The target is a bacterial DNA-binding transcriptional regulator: MNNYRTKKLKRLATALLIAKDETQMLNFLRDLCTLEELEELGSRFQVVELLAAGKSYREIAKLAKVSTTTITRISHWLVHGEGGYRAVLSKLKKSKKSAK

The starting nanobody, numbered sequentially like the target, is: EVQLVESGGGVVQPGRSLRLSCAASGFTIVISPMHWVRQAPGKGLEWIGNIDLAGEIQYNPSLKSLVTISRDDSTNTLYLQMNSLRAEDTAIYYCARELFTFDDNGYVFFIIVYWGKGTLVTVSS

Modelled complex:
């Protein structure tokens, strides 16, 4: 079984960690990705957030403009993946945009 | 659709231990912070603790030495282990699901939205 954590992917991960703020990260993502790729990644994360908010698949499909098949695949990774989505969501609770 | 069903309550002697279960359906338990809360007769709600999205567990400091929260992902079940039970631990015990929410202004917050029906624990000699 091939390990997806290749040398080149590890180098990219290190580069992503260099960005010190949202502006630097957005600049790097724009250089790295096509606009279509950015839209896909943004929509994927939006689906993750909506799943964590308890929204129905029908509502998520409408809001994020994705198929229910896509939502199911993302939900599988949210539950059974590497835990990356859940770790990020946990930290968003403490972000400057959080309100109580 | 979303249901939380607590079980394991009953009458127990002081000093004994008891494990409560919360069976979740309609969602996969790992995608929400989950809480245990209790209400003693004639009292308000008392937060016991939670397990957050990262799998980290927080406890009410006054109860920390007496309780343990755990989760079994394969059975979609949350647990509360209680030790050295006292008469003041007599209460209805609820599990609760917290949801990630944003308001009309885009502020992100979490609120407890779904509650179980509760399971009664009576500590009596």
């Amino acid at each position: 079984m091939n390990n997806y954590r290749t040398k080149k992917l590890k180098r990219l991960a290190t580069a992503l960690l260099i960005a010190k703020d949202e502006t630097q990260m957005l600049n790097f993502l724009r250089d790295l990705c096509t606009l279509e790729e950015l839209e896909e990644l943004g929509s994927r994360f939006q689906v993750v957030e909506l799943l964590a908010a308890g929204k129905s698949y029908r509502e998520i499909a409408k809001l994020a403009k994705v198929s229910t098949t896509t939502i199911t695949r993302i939900s599988h990774w949210l539950v059974h993946g590497e835990g990356g989505y859940r770790a990020v969501l946990s930290k968003l609770k403490k972000s400057k945009k959080s309100a109580k | 659709e979303v249901q939380l069903v607590e079980s394991g309550g009953g009458v127990v002697q002081p000093g004994r231990s008891l494990r409560l279960s919360c069976a979740a359906s309609g969602f996969t338990i790992v995608i929400s912070p989950m809480h245990w809360v209790r209400q003693a007769p004639g009292k308000g709600l008392e937060w016991i603790g939670n397990i957050d999205l990262a799998g980290e567990i927080q406890y009410n400091p006054s109860l920390k030495s007496l309780v343990t929260i755990s989760r079994d992902d394969s059975t979609n079940t949350l647990y509360l282990q209680m030790n050295s039970l006292r008469a003041e631990d007599t209460a209805i015990y609820y599990c609760a699901r917290e949801l990630f929410t944003f308001d009309d202004n885009g502020y992100v917050f979490f609120i407890i939205v779904y509650w179980g029906k509760g399971t009664l624990v009576t500590v009596s000699s």

All structures and binding effects described here are computed predictions, not measurements.

Problem: The starting design, which has no reliably placed binding pose, serves as the template, meaning the best design so far. Does the CDR1 substitution T28S improve its binding?

Solution: No, predicted binding is on a par. Removing a methyl group leaves the pose unresolved.

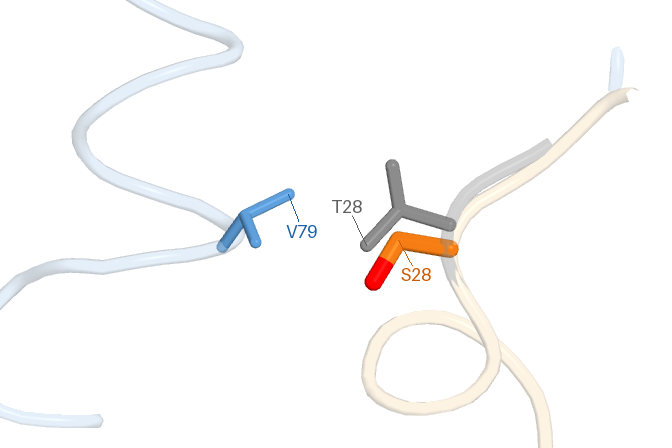
Binder T28S near target V79, with the old side chain gray, the new one orange and target residues blue. Throughout, dashed lines are the polar contacts of just the one model drawn; only those that persist from model to model count as bonds in the text.

Problem: F100Y adds a hydroxyl to a CDR3 ring whose contacts are still uncertain. How does binding respond?

Solution: Predicted binding improves, and this candidate becomes the template. A pose emerges in which Y100 lies against target E49, A52 and L89, hydrogen-bonding to E49 and, backbone to backbone, to A52. The hydroxyl probably helps settle the loop by giving the ring a polar anchor.

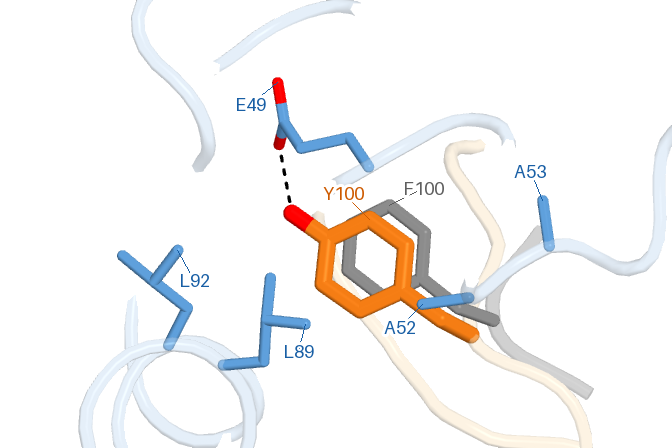
Binder F100Y with target E49, A52, A53, L89 and L92.

Problem: In CDR3, F110 rests against target K93. Would the F110E candidate bind less well than the template?

Solution: Yes, it is predicted to bind less well, and its pose is uncertain. An acid beside lysine looks attractive, but the cost of drawing its charge out of water may outweigh the attraction.

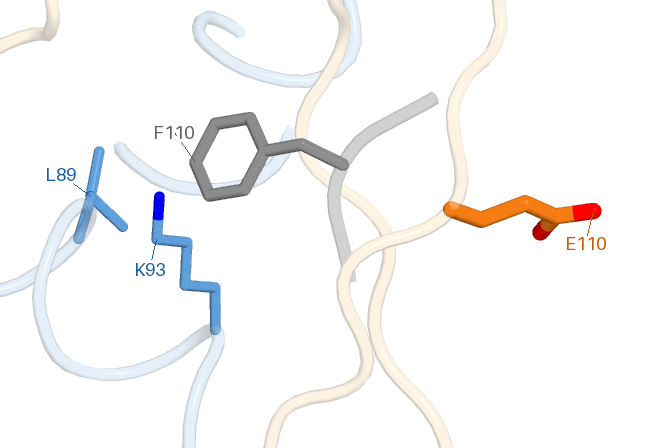
Binder F110E laid onto the template's pose, with target L89 and K93.

Problem: In the current template, binder T28 touches target V79. Does T28S improve binding in this setting?

Solution: No, modelled binding is comparable. Serine also touches V79, suggesting that threonine's methyl group is dispensable.

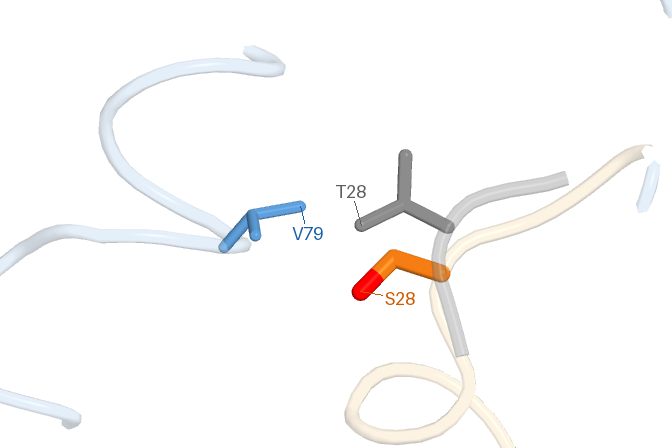
Binder T28S beside target V79.

Problem: CDR3 residue L99 sits against target A53. What does L99W do to binding?

Solution: Predicted binding is greatly impaired, and no dependable pose remains. The space beside this small helical alanine probably fits leucine but not a broad, rigid indole.

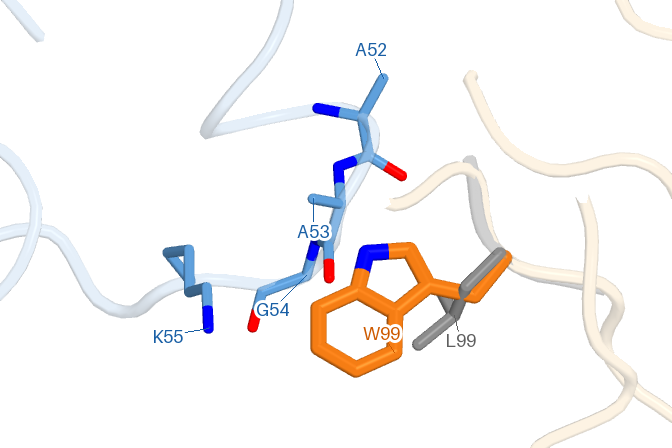
Binder L99W laid onto the template's pose, with target A52, A53, G54 and K55.

Problem: F102 in CDR3 contacts target E49 and K97. Would F102Y weaken binding?

Solution: No, it is expected to bind about as well. The tyrosine holds no lasting target contact, so the original contacts seem to contribute little.

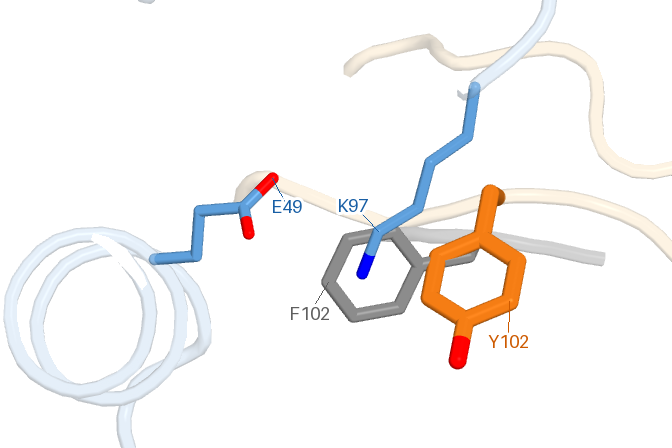
Binder F102Y with target E49 and K97.

Problem: I31 in CDR1 makes a hydrophobic contact with target L78. Does I31L improve on the template?

Solution: No, predicted binding declines and the pose becomes unreliable. Leucine is the same size but branches farther from the backbone, so shape probably matters here as well as hydrophobicity.

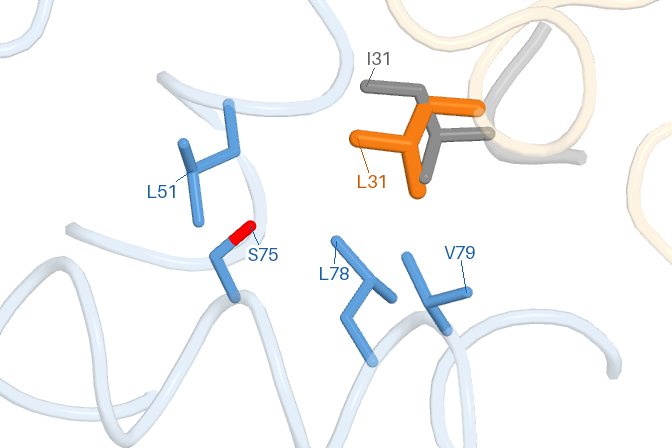
Binder I31L with target L51, S75, L78 and V79.

Problem: CDR3 residue N105 only grazes target K96. What is the effect of N105Q?

Solution: Computed binding is essentially unchanged. The longer amide finds no regular partner, consistent with a position at the interface's edge.

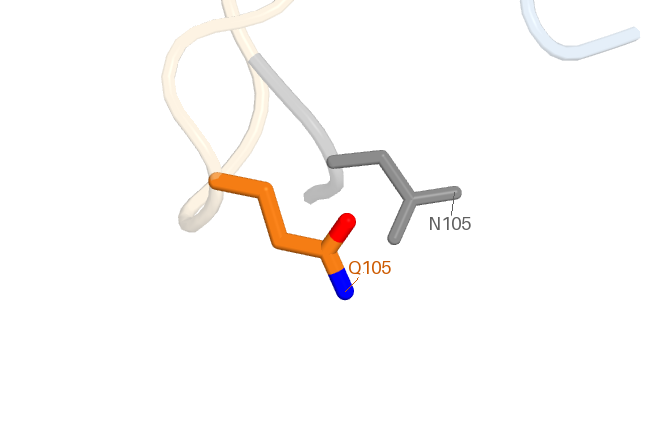
Binder N105Q, with no target residue close enough to draw.

Problem: Y107 in CDR3 leans on target K96. Would Y107F bind less well than the template?

Solution: No, about as well in the model. The ring now meets target K94, while binder F102, G106 and V108 lose their contacts with target K97. Neither those contacts nor the hydroxyl appears essential.

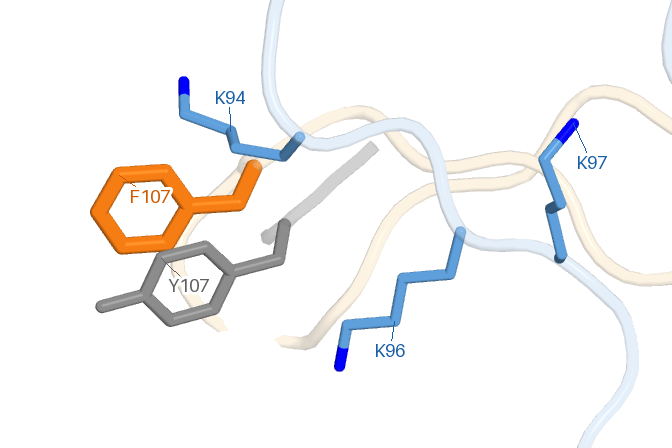
Binder Y107F with target K94, K96 and K97.

Problem: Binder Y100 nestles against target E49, A52 and L89, hydrogen-bonding to E49 and the A52 backbone. Does Y100W improve binding?

Solution: No, modelled binding declines, with no trustworthy pose. Phenylalanine also falls short, so the site seems to favor tyrosine's combination of a single ring and a hydroxyl.

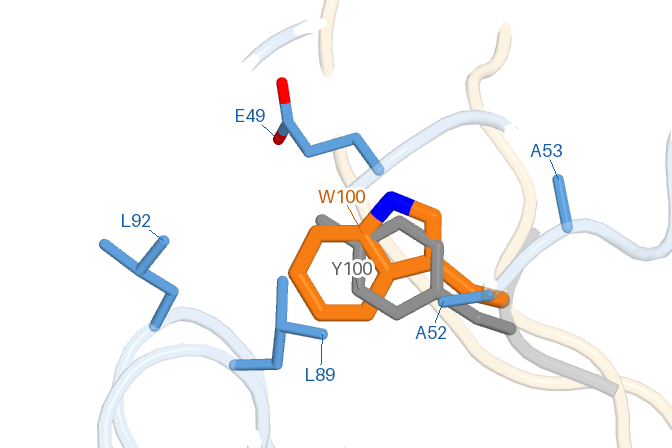
Binder Y100W with target E49, A52, A53, L89 and L92.

Problem: F110Y adds a hydroxyl to the binder ring resting on target K93. How does this candidate fare?

Solution: Predicted binding stays level. Y110 keeps that contact and hydrogen-bonds to the backbone of target L89, perhaps merely replacing a bond to water.

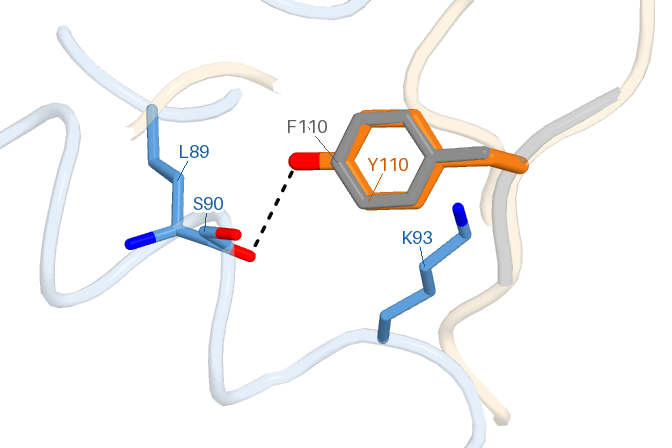
Binder F110Y with target L89, S90 and K93.

Problem: L99H replaces the binder leucine touching target A53 with a polar ring. Would it bind less well?

Solution: Yes, far less well by prediction, and the pose is unresolved. Together with the tryptophan result, this suggests that the spot needs an aliphatic side chain and accommodates flat rings poorly.

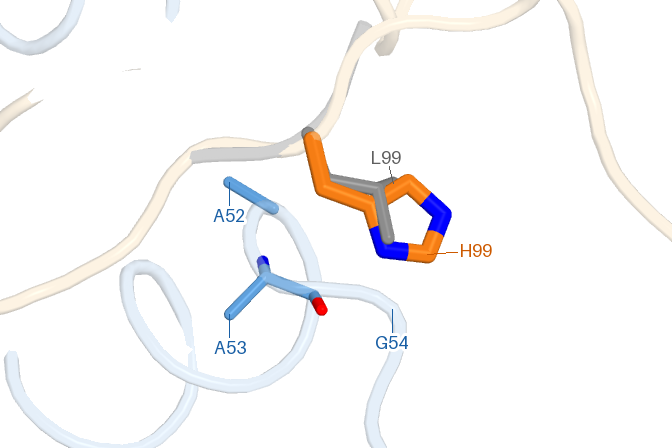
Binder L99H with target A52, A53 and G54.

Problem: T28W greatly enlarges the CDR1 residue touching target V79. Does binding improve?

Solution: No, computed binding is on a par. The pose shifts, with W28 touching V79 and binder I31 joining it, while CDR3 loses contacts with target K96 and K97. The gains and losses may cancel.

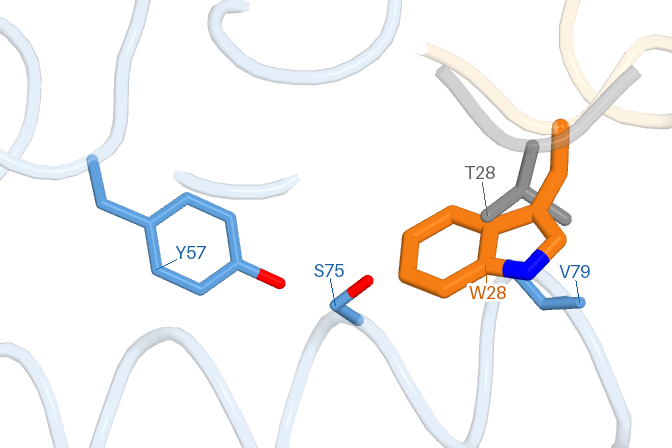
Binder T28W with target Y57, S75 and V79.

Problem: V108 in CDR3 lies against target L92 and K97. What is the outcome of V108W?

Solution: Predicted binding is impaired, and the nanobody cannot be placed with confidence. Tryptophan probably crowds a space that compact valine fits.

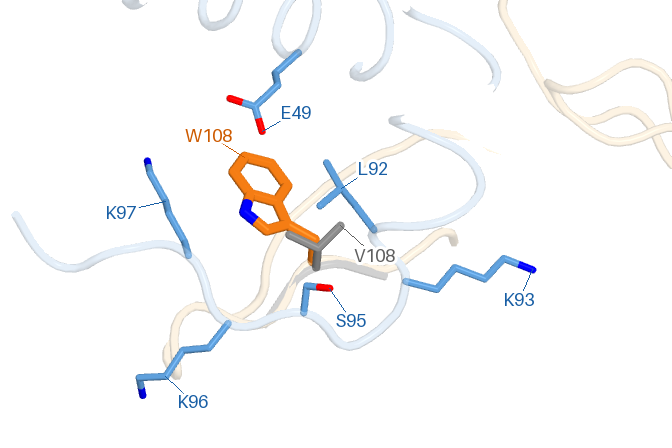
Binder V108W with nearby target residues, including L92, K93 and K97.

Problem: F110G removes the binder side chain that rests on target K93. Would this candidate bind less well?

Solution: No, it is predicted to bind better and becomes the template. G110 scarcely reaches K93, but binder Y100 now contacts that lysine and binder L99 gains target G54. Y100 lets go of target E49, hydrogen bond included, and binder F102 loses target K97. Glycine may let the loop reseat in a way that the rings and glutamate do not.

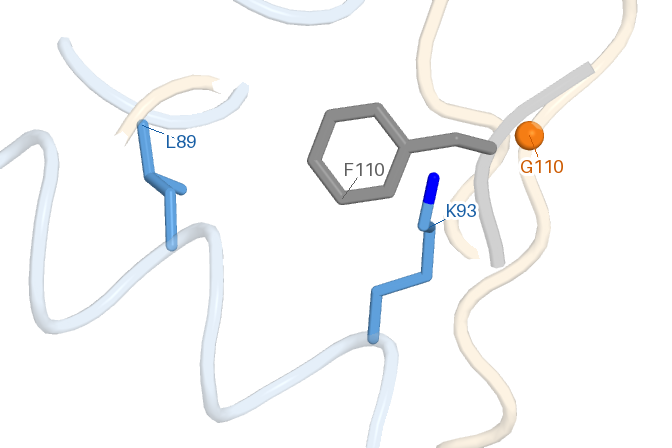
Binder F110G with target L89 and K93.

Problem: Binder F102 now contacts target E49, A52 and L89. Does F102T improve on the new template?

Solution: No, modelled binding is similar. Threonine just brushes E49 and the pose shifts: binder Y100 regains its E49 hydrogen bond but leaves target K93, while binder L99 leaves target G54. The two arrangements appear about equally favorable.

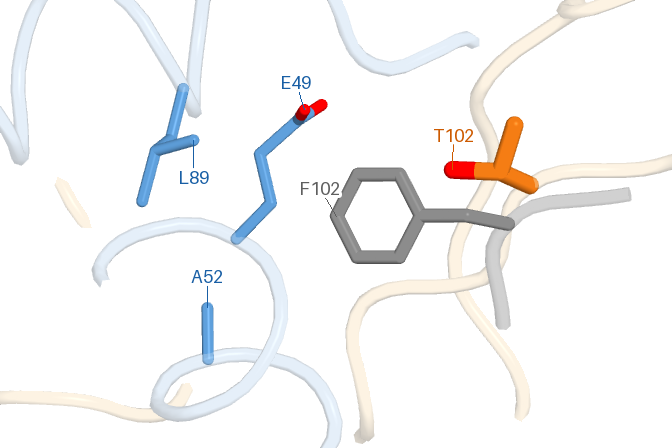
Binder F102T with target E49, A52 and L89.

Problem: F109 in CDR3 has no persistent contact with the target. How does F109G affect binding?

Solution: Predicted binding improves greatly, making this the template. G109 has no steady contact either, so direct contacts do not explain the gain. Elsewhere, binder P33 meets target K93 and binder D52 hydrogen-bonds to target S90, although binder V108 leaves target L92 and K93, and framework R71 approaches the like-charged target R86. A second glycine may let CDR3 bend so that the other loops sit closer.

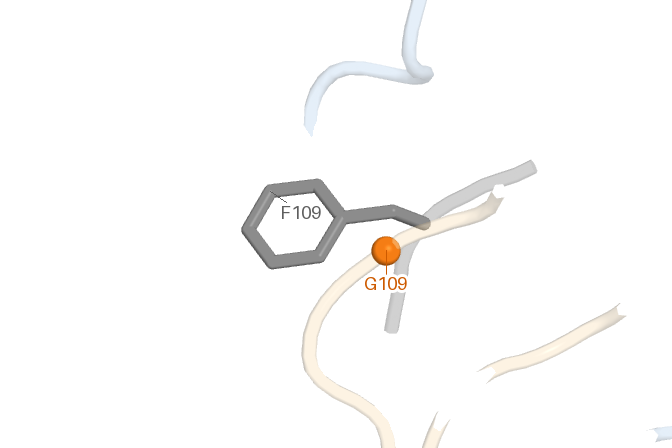
Binder F109G, with no target residue near enough to show.

Problem: E98 in CDR3 forms a salt bridge with target K93. Would E98Y weaken binding?

Solution: Yes, predicted binding is weaker. Y98 finds no stable target partner, binder P33 and Y100 lose K93, and binder E56 loses its salt bridge to target K94. New CDR3 contacts with target L92 and S98 do not compensate. The glutamate probably holds K93 in place for its neighbors.

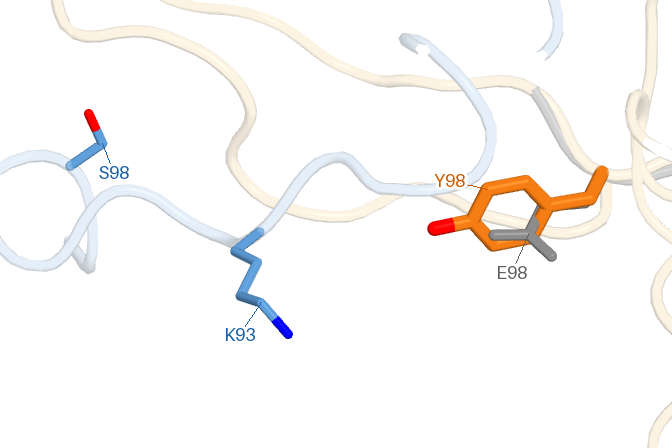
Binder E98Y with target K93 and S98.

The best design carries the substitutions F100Y, F109G and F110G. It is predicted to bind far better than the start, with moderate confidence in its modelled interface.

Its sequence is: EVQLVESGGGVVQPGRSLRLSCAASGFTIVISPMHWVRQAPGKGLEWIGNIDLAGEIQYNPSLKSLVTISRDDSTNTLYLQMNSLRAEDTAIYYCARELYTFDDNGYVGGIIVYWGKGTLVTVSS

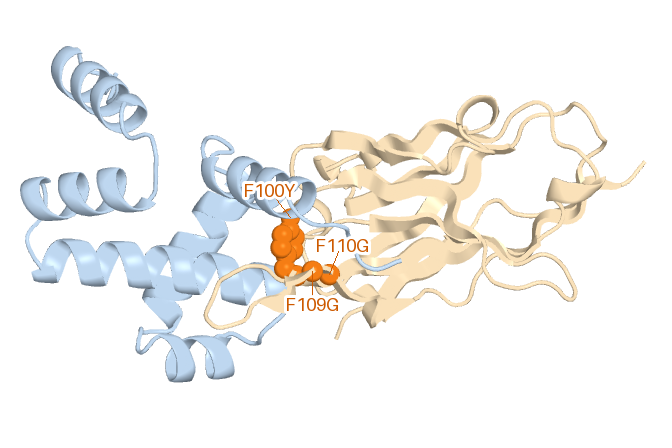
The whole final complex, with the target pale blue, the binder pale orange and side chains that differ from the start as orange spheres.

The predictions favor a binder that fits closely against the target's helices around A52, A53 and L78, and from L89 to K93. In the binder, that means leucine at 99, tyrosine at 100, isoleucine at 31 and glutamate at 98 to pair with target K93. Glycines at 109 and 110 are preferred to phenylalanines, probably because they let the loops settle. In CDR2, D52 and E56 supply polar partners for target S90 and K94, though neither is tested by substitution.

Binder positions 28, 102, 105 and 107 tolerate the substitutions tried, without predicted benefit. The predictions argue against tryptophan at 99, 100 or 108, histidine at 99, leucine at 31, glutamate at 110, and trading the salt bridge at 98 for an aromatic ring.